# Design review: a minibinder for a nuclear transport factor 2 family protein

The binder covers a surface made of a short stretch of helix, neighbouring strands and several loops, where methionines and aromatic rings lie among glutamines and lysines. This surface belongs to the target, a nuclear transport factor 2 family protein from a Chloroflexota bacterium. All structures and binding effects described here are computed, not measured.

Target sequence: MGKDIDEIVAMERRLWSSANDPKVYEQVIADGGISVIEPMGVVEKQQAVAMSAKGKPFRDVKITDLVVREFAPDCVVLAYHGQGRHEDQENTYHGTICSTYLKRDGRWQLVATAHQPWKPNGSGGAQKRG

Starting minibinder, 85 residues: MKKVTPEEYRRWIEELEELLERLRENPDDEDVEEEIIRKLFRIFLKVIVFDPDVAELAWEMHFFGADVEDVLERAIKRFKELAKQ

Structure prediction before any mutation:
Amino acid sequence: MGKDIDEIVAMERRLWSSANDPKVYEQVIADGGISVIEPMGVVEKQQAVAMSAKGKPFRDVKITDLVVREFAPDCVVLAYHGQGRHEDQENTYHGTICSTYLKRDGRWQLVATAHQPWKPNGSGGAQKRG
Amino acid sequence: MKKVTPEEYRRWIEELEELLERLRENPDDEDVEEEIIRKLFRIFLKVIVFDPDVAELAWEMHFFGADVEDVLERAIKRFKELAKQ
Repeated sequence: MGKDIDEIVAMERRLWSSANDPKVYEQVIADGGISVIEPMGVVEKQQAVAMSAKGKPFRDVKITDLVVREFAPDCVVLAYHGQGRHEDQENTYHGTICSTYLKRDGRWQLVATAHQPWKPNGSGGAQKRG
Repeated sequence: MKKVTPEEYRRWIEELEELLERLRENPDDEDVEEEIIRKLFRIFLKVIVFDPDVAELAWEMHFFGADVEDVLERAIKRFKELAKQ
């Protein structure tokens, strides 16, 4: 199980660091997998894959405050504070992430993830529109 | 997922142009901006599988704090191009 958790955490880190690589998204996200990413809303797998084609990878990715729940040998939920920054941007993106993985056909796959964006210095939660 | 038709693009263009007028008349109105952002993301999610170039607009609006009026104008321009196919 420890090796499985390390693999799942590495898969989460890959999604951040390879946010510009549709092949990574295709490989990590299960068929039928969904992402809830505000203010974007509910994003289906093929939408996430298509969006990543124009994405930019995060640098300086940190995963902290990790909580892991093993609900079954083939079902793991993890929640964490995630942060990362694009090289050409000053601001660090922060979010509380909840991701559910199932093991299907011998391979861990992301079936659901939710991103709760947050700014840790108290200016978060206000959406800047434009 | 069904392919977006030219008629769907034309309908969205009309709706978005009306919102652009409202934004220009009420540039500091957060409710108008929120309505635009919500509507643009819902449209982008329907289009992005068929036209990856809108992915760039979605990234800019979500991550880069792009000006809502600028994104809206660029979206309208792109949808006009797509409506011609």

At the start, the binder's helix 2 lies across target Pro39, Met40 and Gln47. Helix 3 and the following loop cover target Met51, Lys54, His86 and Tyr93. Each trial makes one swap in the working design, the best binder so far.

## Trial 1: Position 59

The complex with a binder bearing tyrosine in place of Trp59 is predicted to be about as tight as the starting one. On helix 3, either ring touches target Met51, Gly55 and His86. Tyrosine gives up target Ala19 and a hydrogen bond to the Met51 backbone, but bonds to His86 and the Lys56 backbone. Gains and losses seem to cancel, and tryptophan stays.

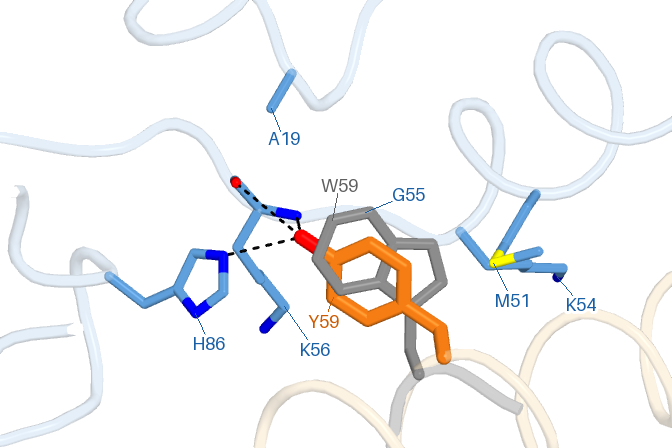
Tyrosine (orange) in place of binder Trp59 (gray), with target residues including Met51, Lys56 and His86 in blue. In every panel, a dashed line is a polar contact in that particular model; the text counts only contacts that most of the models share.

## Trial 2: Position 67

Glutamate in place of Asp67 is expected to leave the complex essentially unchanged. Neither acid makes lasting contact with the target from this binder loop, so the added length probably has nothing to engage. Aspartate is kept.

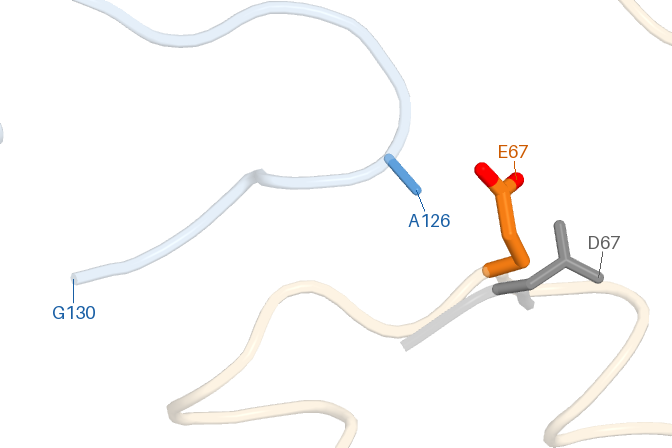
Glutamate in place of binder Asp67, with target Ala126 and Gly130.

## Trial 3: Position 68

With asparagine in place of Val68, modelled binding is about as strong as in the working design. This helix 4 position turns from nonpolar to polar, but neither side chain settles against the target. Valine remains.

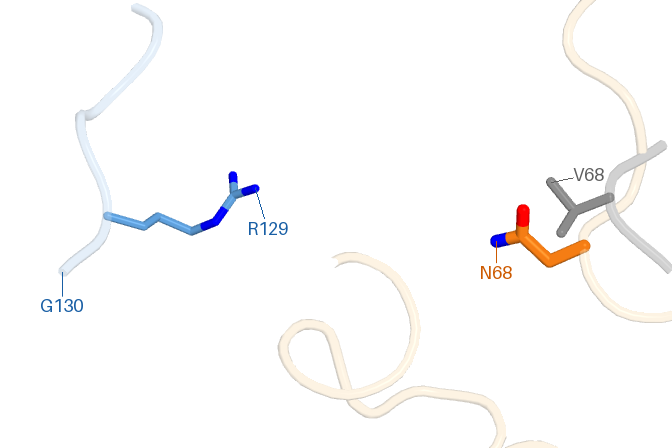
Asparagine in place of binder Val68, with target Arg129 and Gly130.

## Trial 4: Position 48

A binder bearing tyrosine in place of Ile48 is predicted to form a far looser complex. From helix 2, isoleucine rests against Gln47, Ala50 and Met51 of the target's helix. The variant cannot be placed reliably, so its contacts are unknown, but a large ring may not fit between the helices. The swap is dropped.

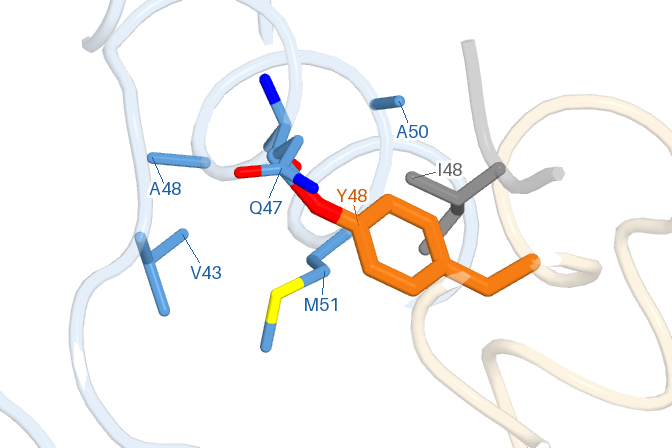
Tyrosine in place of binder Ile48, with target Gln47, Ala50 and Met51.

## Trial 5: Position 37

Glutamine in place of the binder's Ile37 is expected to make little difference to binding. Neither residue holds a target contact from this helix 2 site. Elsewhere, binder Ala55 leaves target Met51 and Lys54, and binder Trp59 trades its hydrogen bond for contact with target Lys56, at no apparent cost. Isoleucine stays.

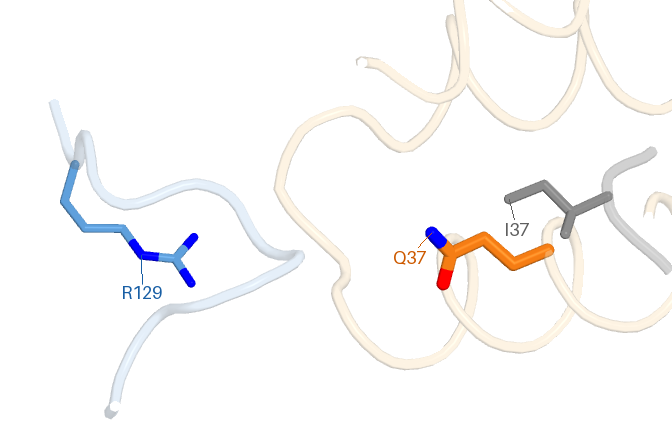
Glutamine in place of binder Ile37, with target Arg129.

## Trial 6: Position 41

With tyrosine in place of Phe41, computed binding roughly matches the working design's. Both rings reach from helix 2 to target Pro39 and Met40, and the added hydroxyl gains no hydrogen bond to the target. The shared ring appears to do the work, and phenylalanine is retained.

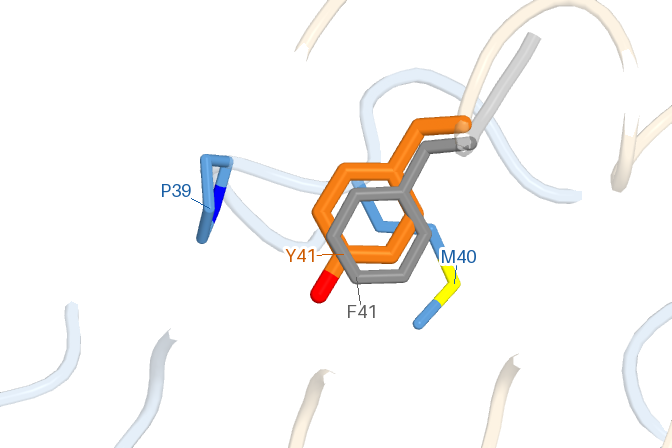
Tyrosine in place of binder Phe41, with target Pro39 and Met40.

## Trial 7: Position 55

The complex formed with phenylalanine in place of Ala55 is predicted to be much looser. Alanine's methyl group, on helix 3, sits against target Met51 and Lys54, whereas the variant finds no dependable binding position. Those contacts lapse harmlessly in trial 5, so crowding by the ring is a likelier cause than their loss. Alanine stays.

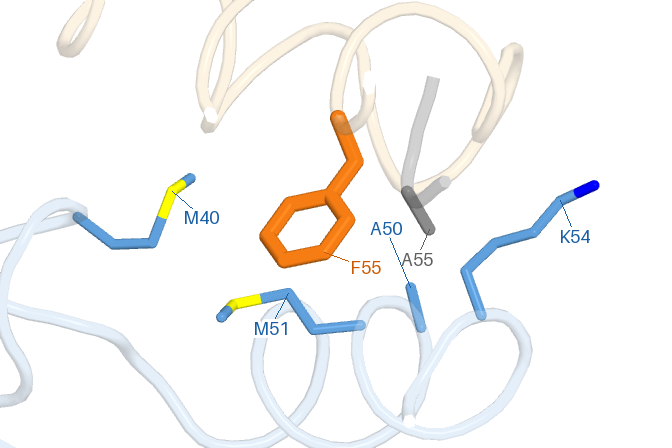
Phenylalanine in place of binder Ala55, with target Met51 and Lys54.

## Trial 8: Position 66

Threonine in place of Ala66 is expected to leave the complex about as stable. This binder loop position has no consistent target partner in either form. Binder Ile48 and Ala55 shed some packing while binder Trp59 picks up target Lys56, and the swap is not adopted.

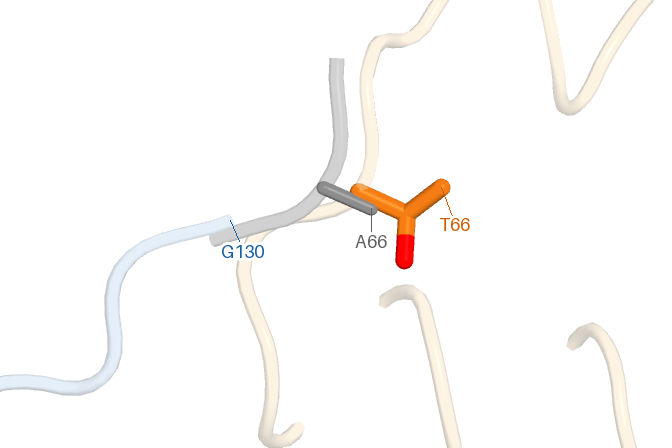
Threonine in place of binder Ala66, with target Gly130.

## Trial 9: Position 49

With leucine in place of Val49, predicted binding is on a par with the working design's. Both side chains lean from helix 2 onto target Gln46 and Gln47, so leucine's extra carbon reaches no new partner. Valine is kept.

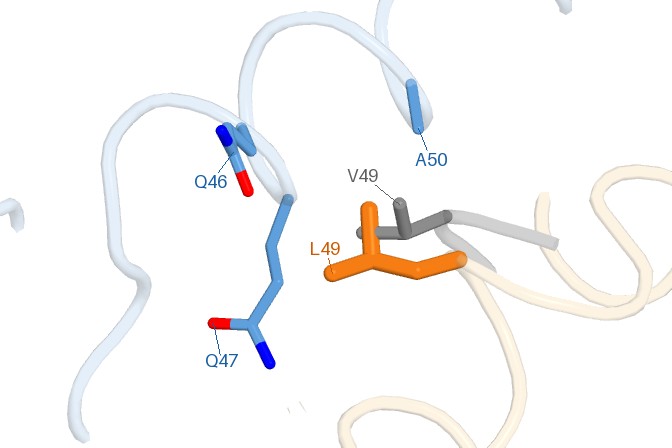
Leucine in place of binder Val49, with target Gln46 and Gln47.

## Trial 10: Position 45

A binder bearing glutamine in place of Leu45 is predicted to hold the target far more loosely. Leucine, on helix 2, nestles against target Met40, Val43 and Gln47, and its backbone hydrogen-bonds to that glutamine. No trustworthy arrangement emerges for the variant. Burying a polar amide against methionine and valine plausibly costs hydrogen bonds to water without replacing them. Leucine remains.

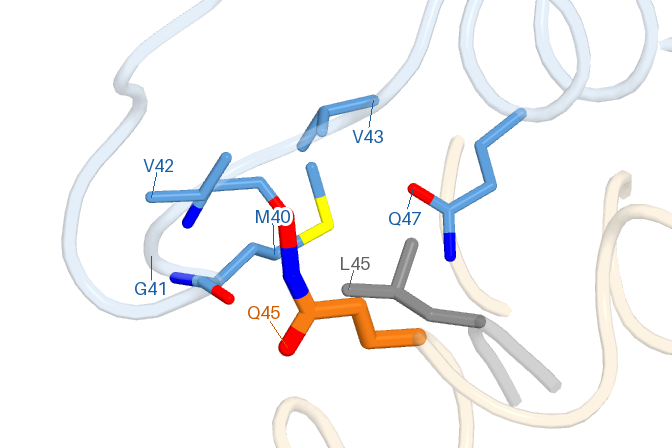
Glutamine in place of binder Leu45, with target Met40, Val43 and Gln47.

## Trial 11: Position 34

Aspartate in place of Glu34 is expected neither to strengthen nor to weaken the complex appreciably. The swap shortens a helix 2 side chain while preserving its charge, and neither version engages the target steadily. Glutamate stays.

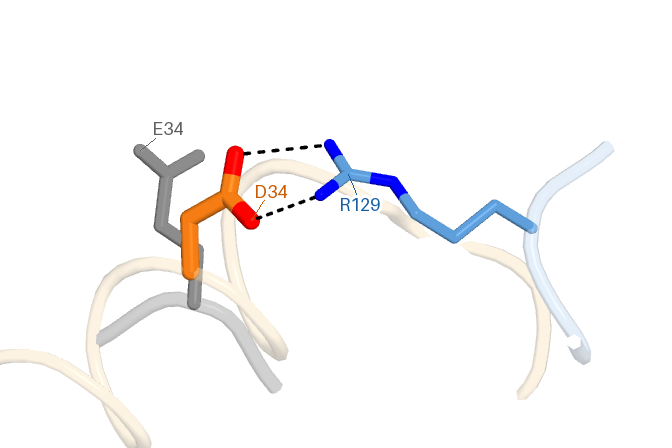
Aspartate in place of binder Glu34, with target Arg129.

## Trial 12: Position 64

With methionine in place of Phe64, modelled binding is stronger than in the working design. In the loop after helix 3, methionine keeps contact with target Lys56 and Gln89, releases His86, and adds a hydrogen bond from its own backbone to Gln89.

Elsewhere, binder Arg38 forms a salt bridge with target Glu38, and binder His62 hydrogen-bonds to target Tyr93. Binder Trp59 reaches target Lys56 but loses its bond to the backbone of target Met51, which also parts from binder Ile48 and Ala55. A flexible side chain may let the whole interface settle differently. Met64 is carried forward.

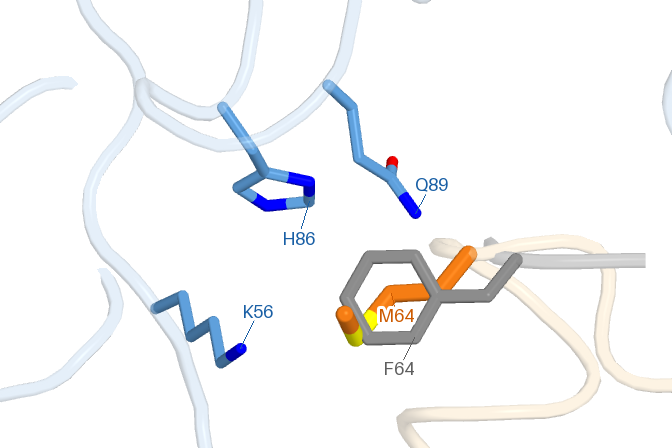
Methionine in place of binder Phe64, with target Lys56, His86 and Gln89.

## Trial 13: Position 59

The complex with tyrosine in place of Trp59, now alongside binder Met64, is predicted to be tighter than the working design's. As in trial 1, tyrosine touches target Met51, Gly55 and His86 and hydrogen-bonds to His86 and the Lys56 backbone. This time tryptophan has no bond to the target's Met51 backbone to surrender, which may turn an even trade into a gain. Tyr59 joins the working design.

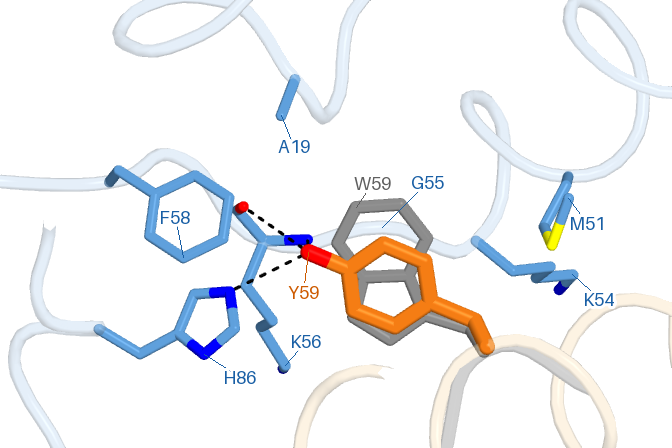
Tyrosine in place of binder Trp59, with target Met51, Gly55, Lys56 and His86.

## Trial 14: Position 1

Leucine in place of Met1 is expected to leave binding much as it is. At the binder's amino terminus, methionine only grazes target Gln46 and Gln47, while leucine rests on Gln46. This peripheral contact seems to add little, and methionine stays.

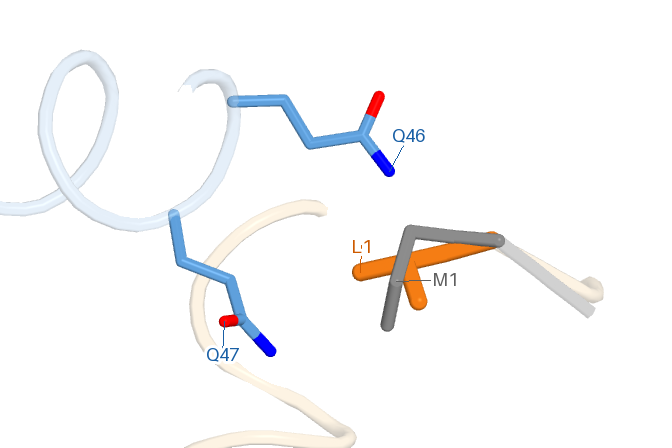
Leucine in place of binder Met1, with target Gln46 and Gln47.

## Trial 15: Position 46

With leucine in place of Lys46, computed binding is weaker than in the working design. The helix 2 lysine merely brushes target Gln47, and leucine makes no lasting contact, so the contacts do not explain the decline. Lysine is retained.

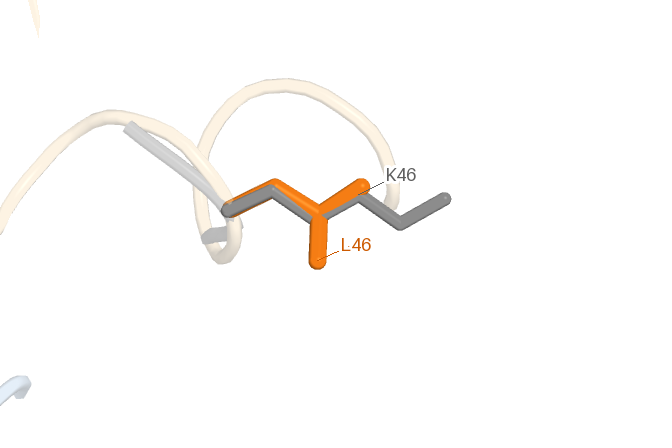
Leucine in place of binder Lys46, with no target residue near enough to be drawn.

## Trial 16: Position 41

A binder bearing threonine in place of Phe41 is predicted to form a far looser complex. Threonine still touches target Met40 but misses Pro39. Binder Leu45 also loses target Met40, and binder His62 loses target Ile37 and Tyr93, although some new packing appears elsewhere. Since tyrosine is tolerated in trial 6, a broad ring here probably helps seat both helices. Phenylalanine stays.

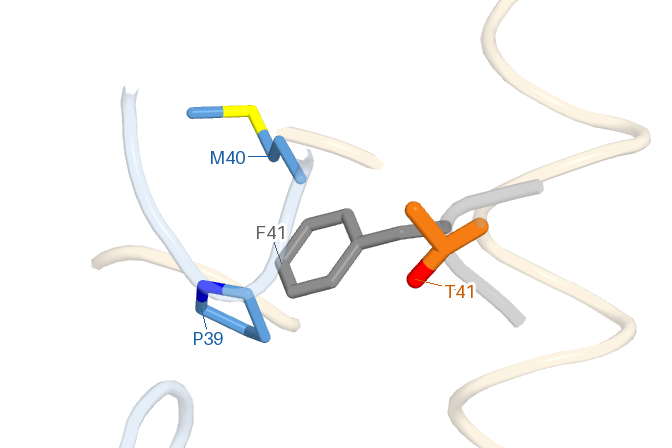
Threonine in place of binder Phe41, with target Pro39 and Met40.

## Trial 17: Position 48

Valine in place of Ile48 is expected to leave the complex about as tight. Isoleucine by now touches only target Gln47, while valine touches Gln47 and Met51, and binder Tyr59 slips off that methionine. Together with trial 4, this suggests a site suited to compact, branched side chains. Isoleucine is kept.

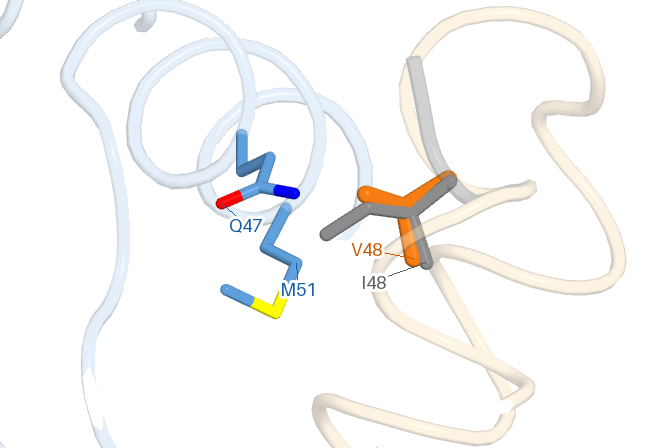
Valine in place of binder Ile48, with target Gln47 and Met51.

## Trial 18: Position 62

With glutamine in place of His62, predicted binding is stronger than in the working design. Both residues lie against target Ile37 and Met40 from helix 3. Glutamine exchanges the hydrogen bond to target Tyr93 for bonds to the backbone of target Glu38 and Met40, and binder Phe63 gains contact with target Ile37 and Met51. A flexible amide can both donate and accept hydrogen bonds, which probably suits this stretch of backbone. Gln62 is adopted.

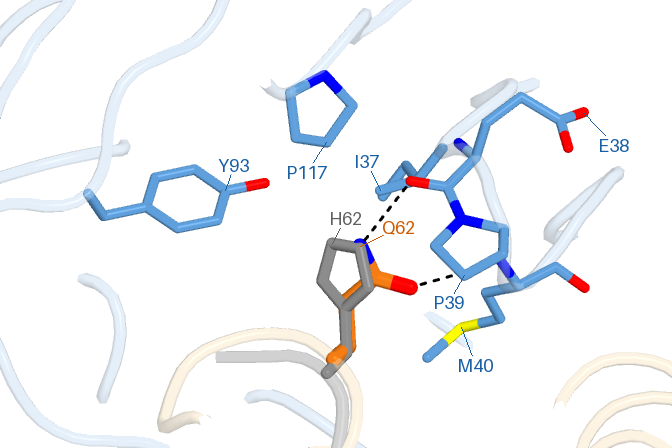
Glutamine in place of binder His62, with target Ile37, Glu38, Met40 and Tyr93.

## The resulting design

The best design carries methionine in place of Phe64, tyrosine in place of Trp59 and glutamine in place of His62. It is predicted to bind far better than the start, and its interface is modelled with confidence.

Final sequence: MKKVTPEEYRRWIEELEELLERLRENPDDEDVEEEIIRKLFRIFLKVIVFDPDVAELAYEMQFMGADVEDVLERAIKRFKELAKQ

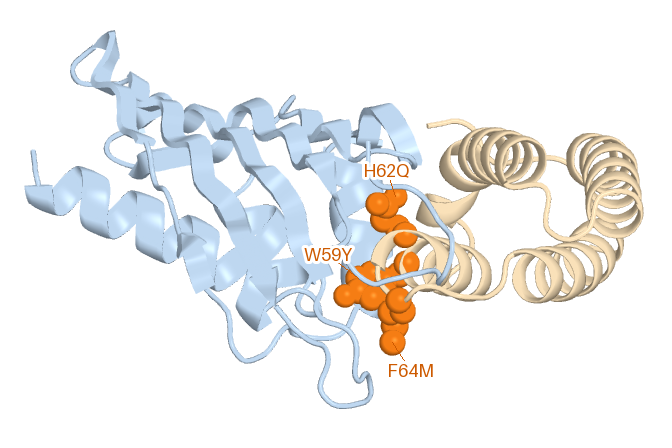
The final complex, with the target pale blue, the binder pale orange and the changed side chains as orange spheres.

## What this target wants

On the binder's helix 2, the predictions favor an aromatic ring at position 41 over target Pro39 and Met40, leucine at 45 against target Met40 and Gln47, and modest aliphatic side chains at 48 and 49. They also prefer lysine to leucine at 46, for unclear reasons.

On helix 3 and its loop, they favor packing combined with hydrogen bonds: glutamine at 62 for the backbone of target Glu38 and Met40, methionine at 64 beside target Gln89 and, with that methionine present, tyrosine at 59 for target Lys56 and His86. Binder Phe63 covers target Ile37, Met51, Phe58 and Tyr93, though no trial tests an alternative.

The predictions argue against large rings at binder positions 48 and 55, a polar amide at 45 and a small polar residue at 41. The swaps at positions without a steady target partner bring no predicted gain.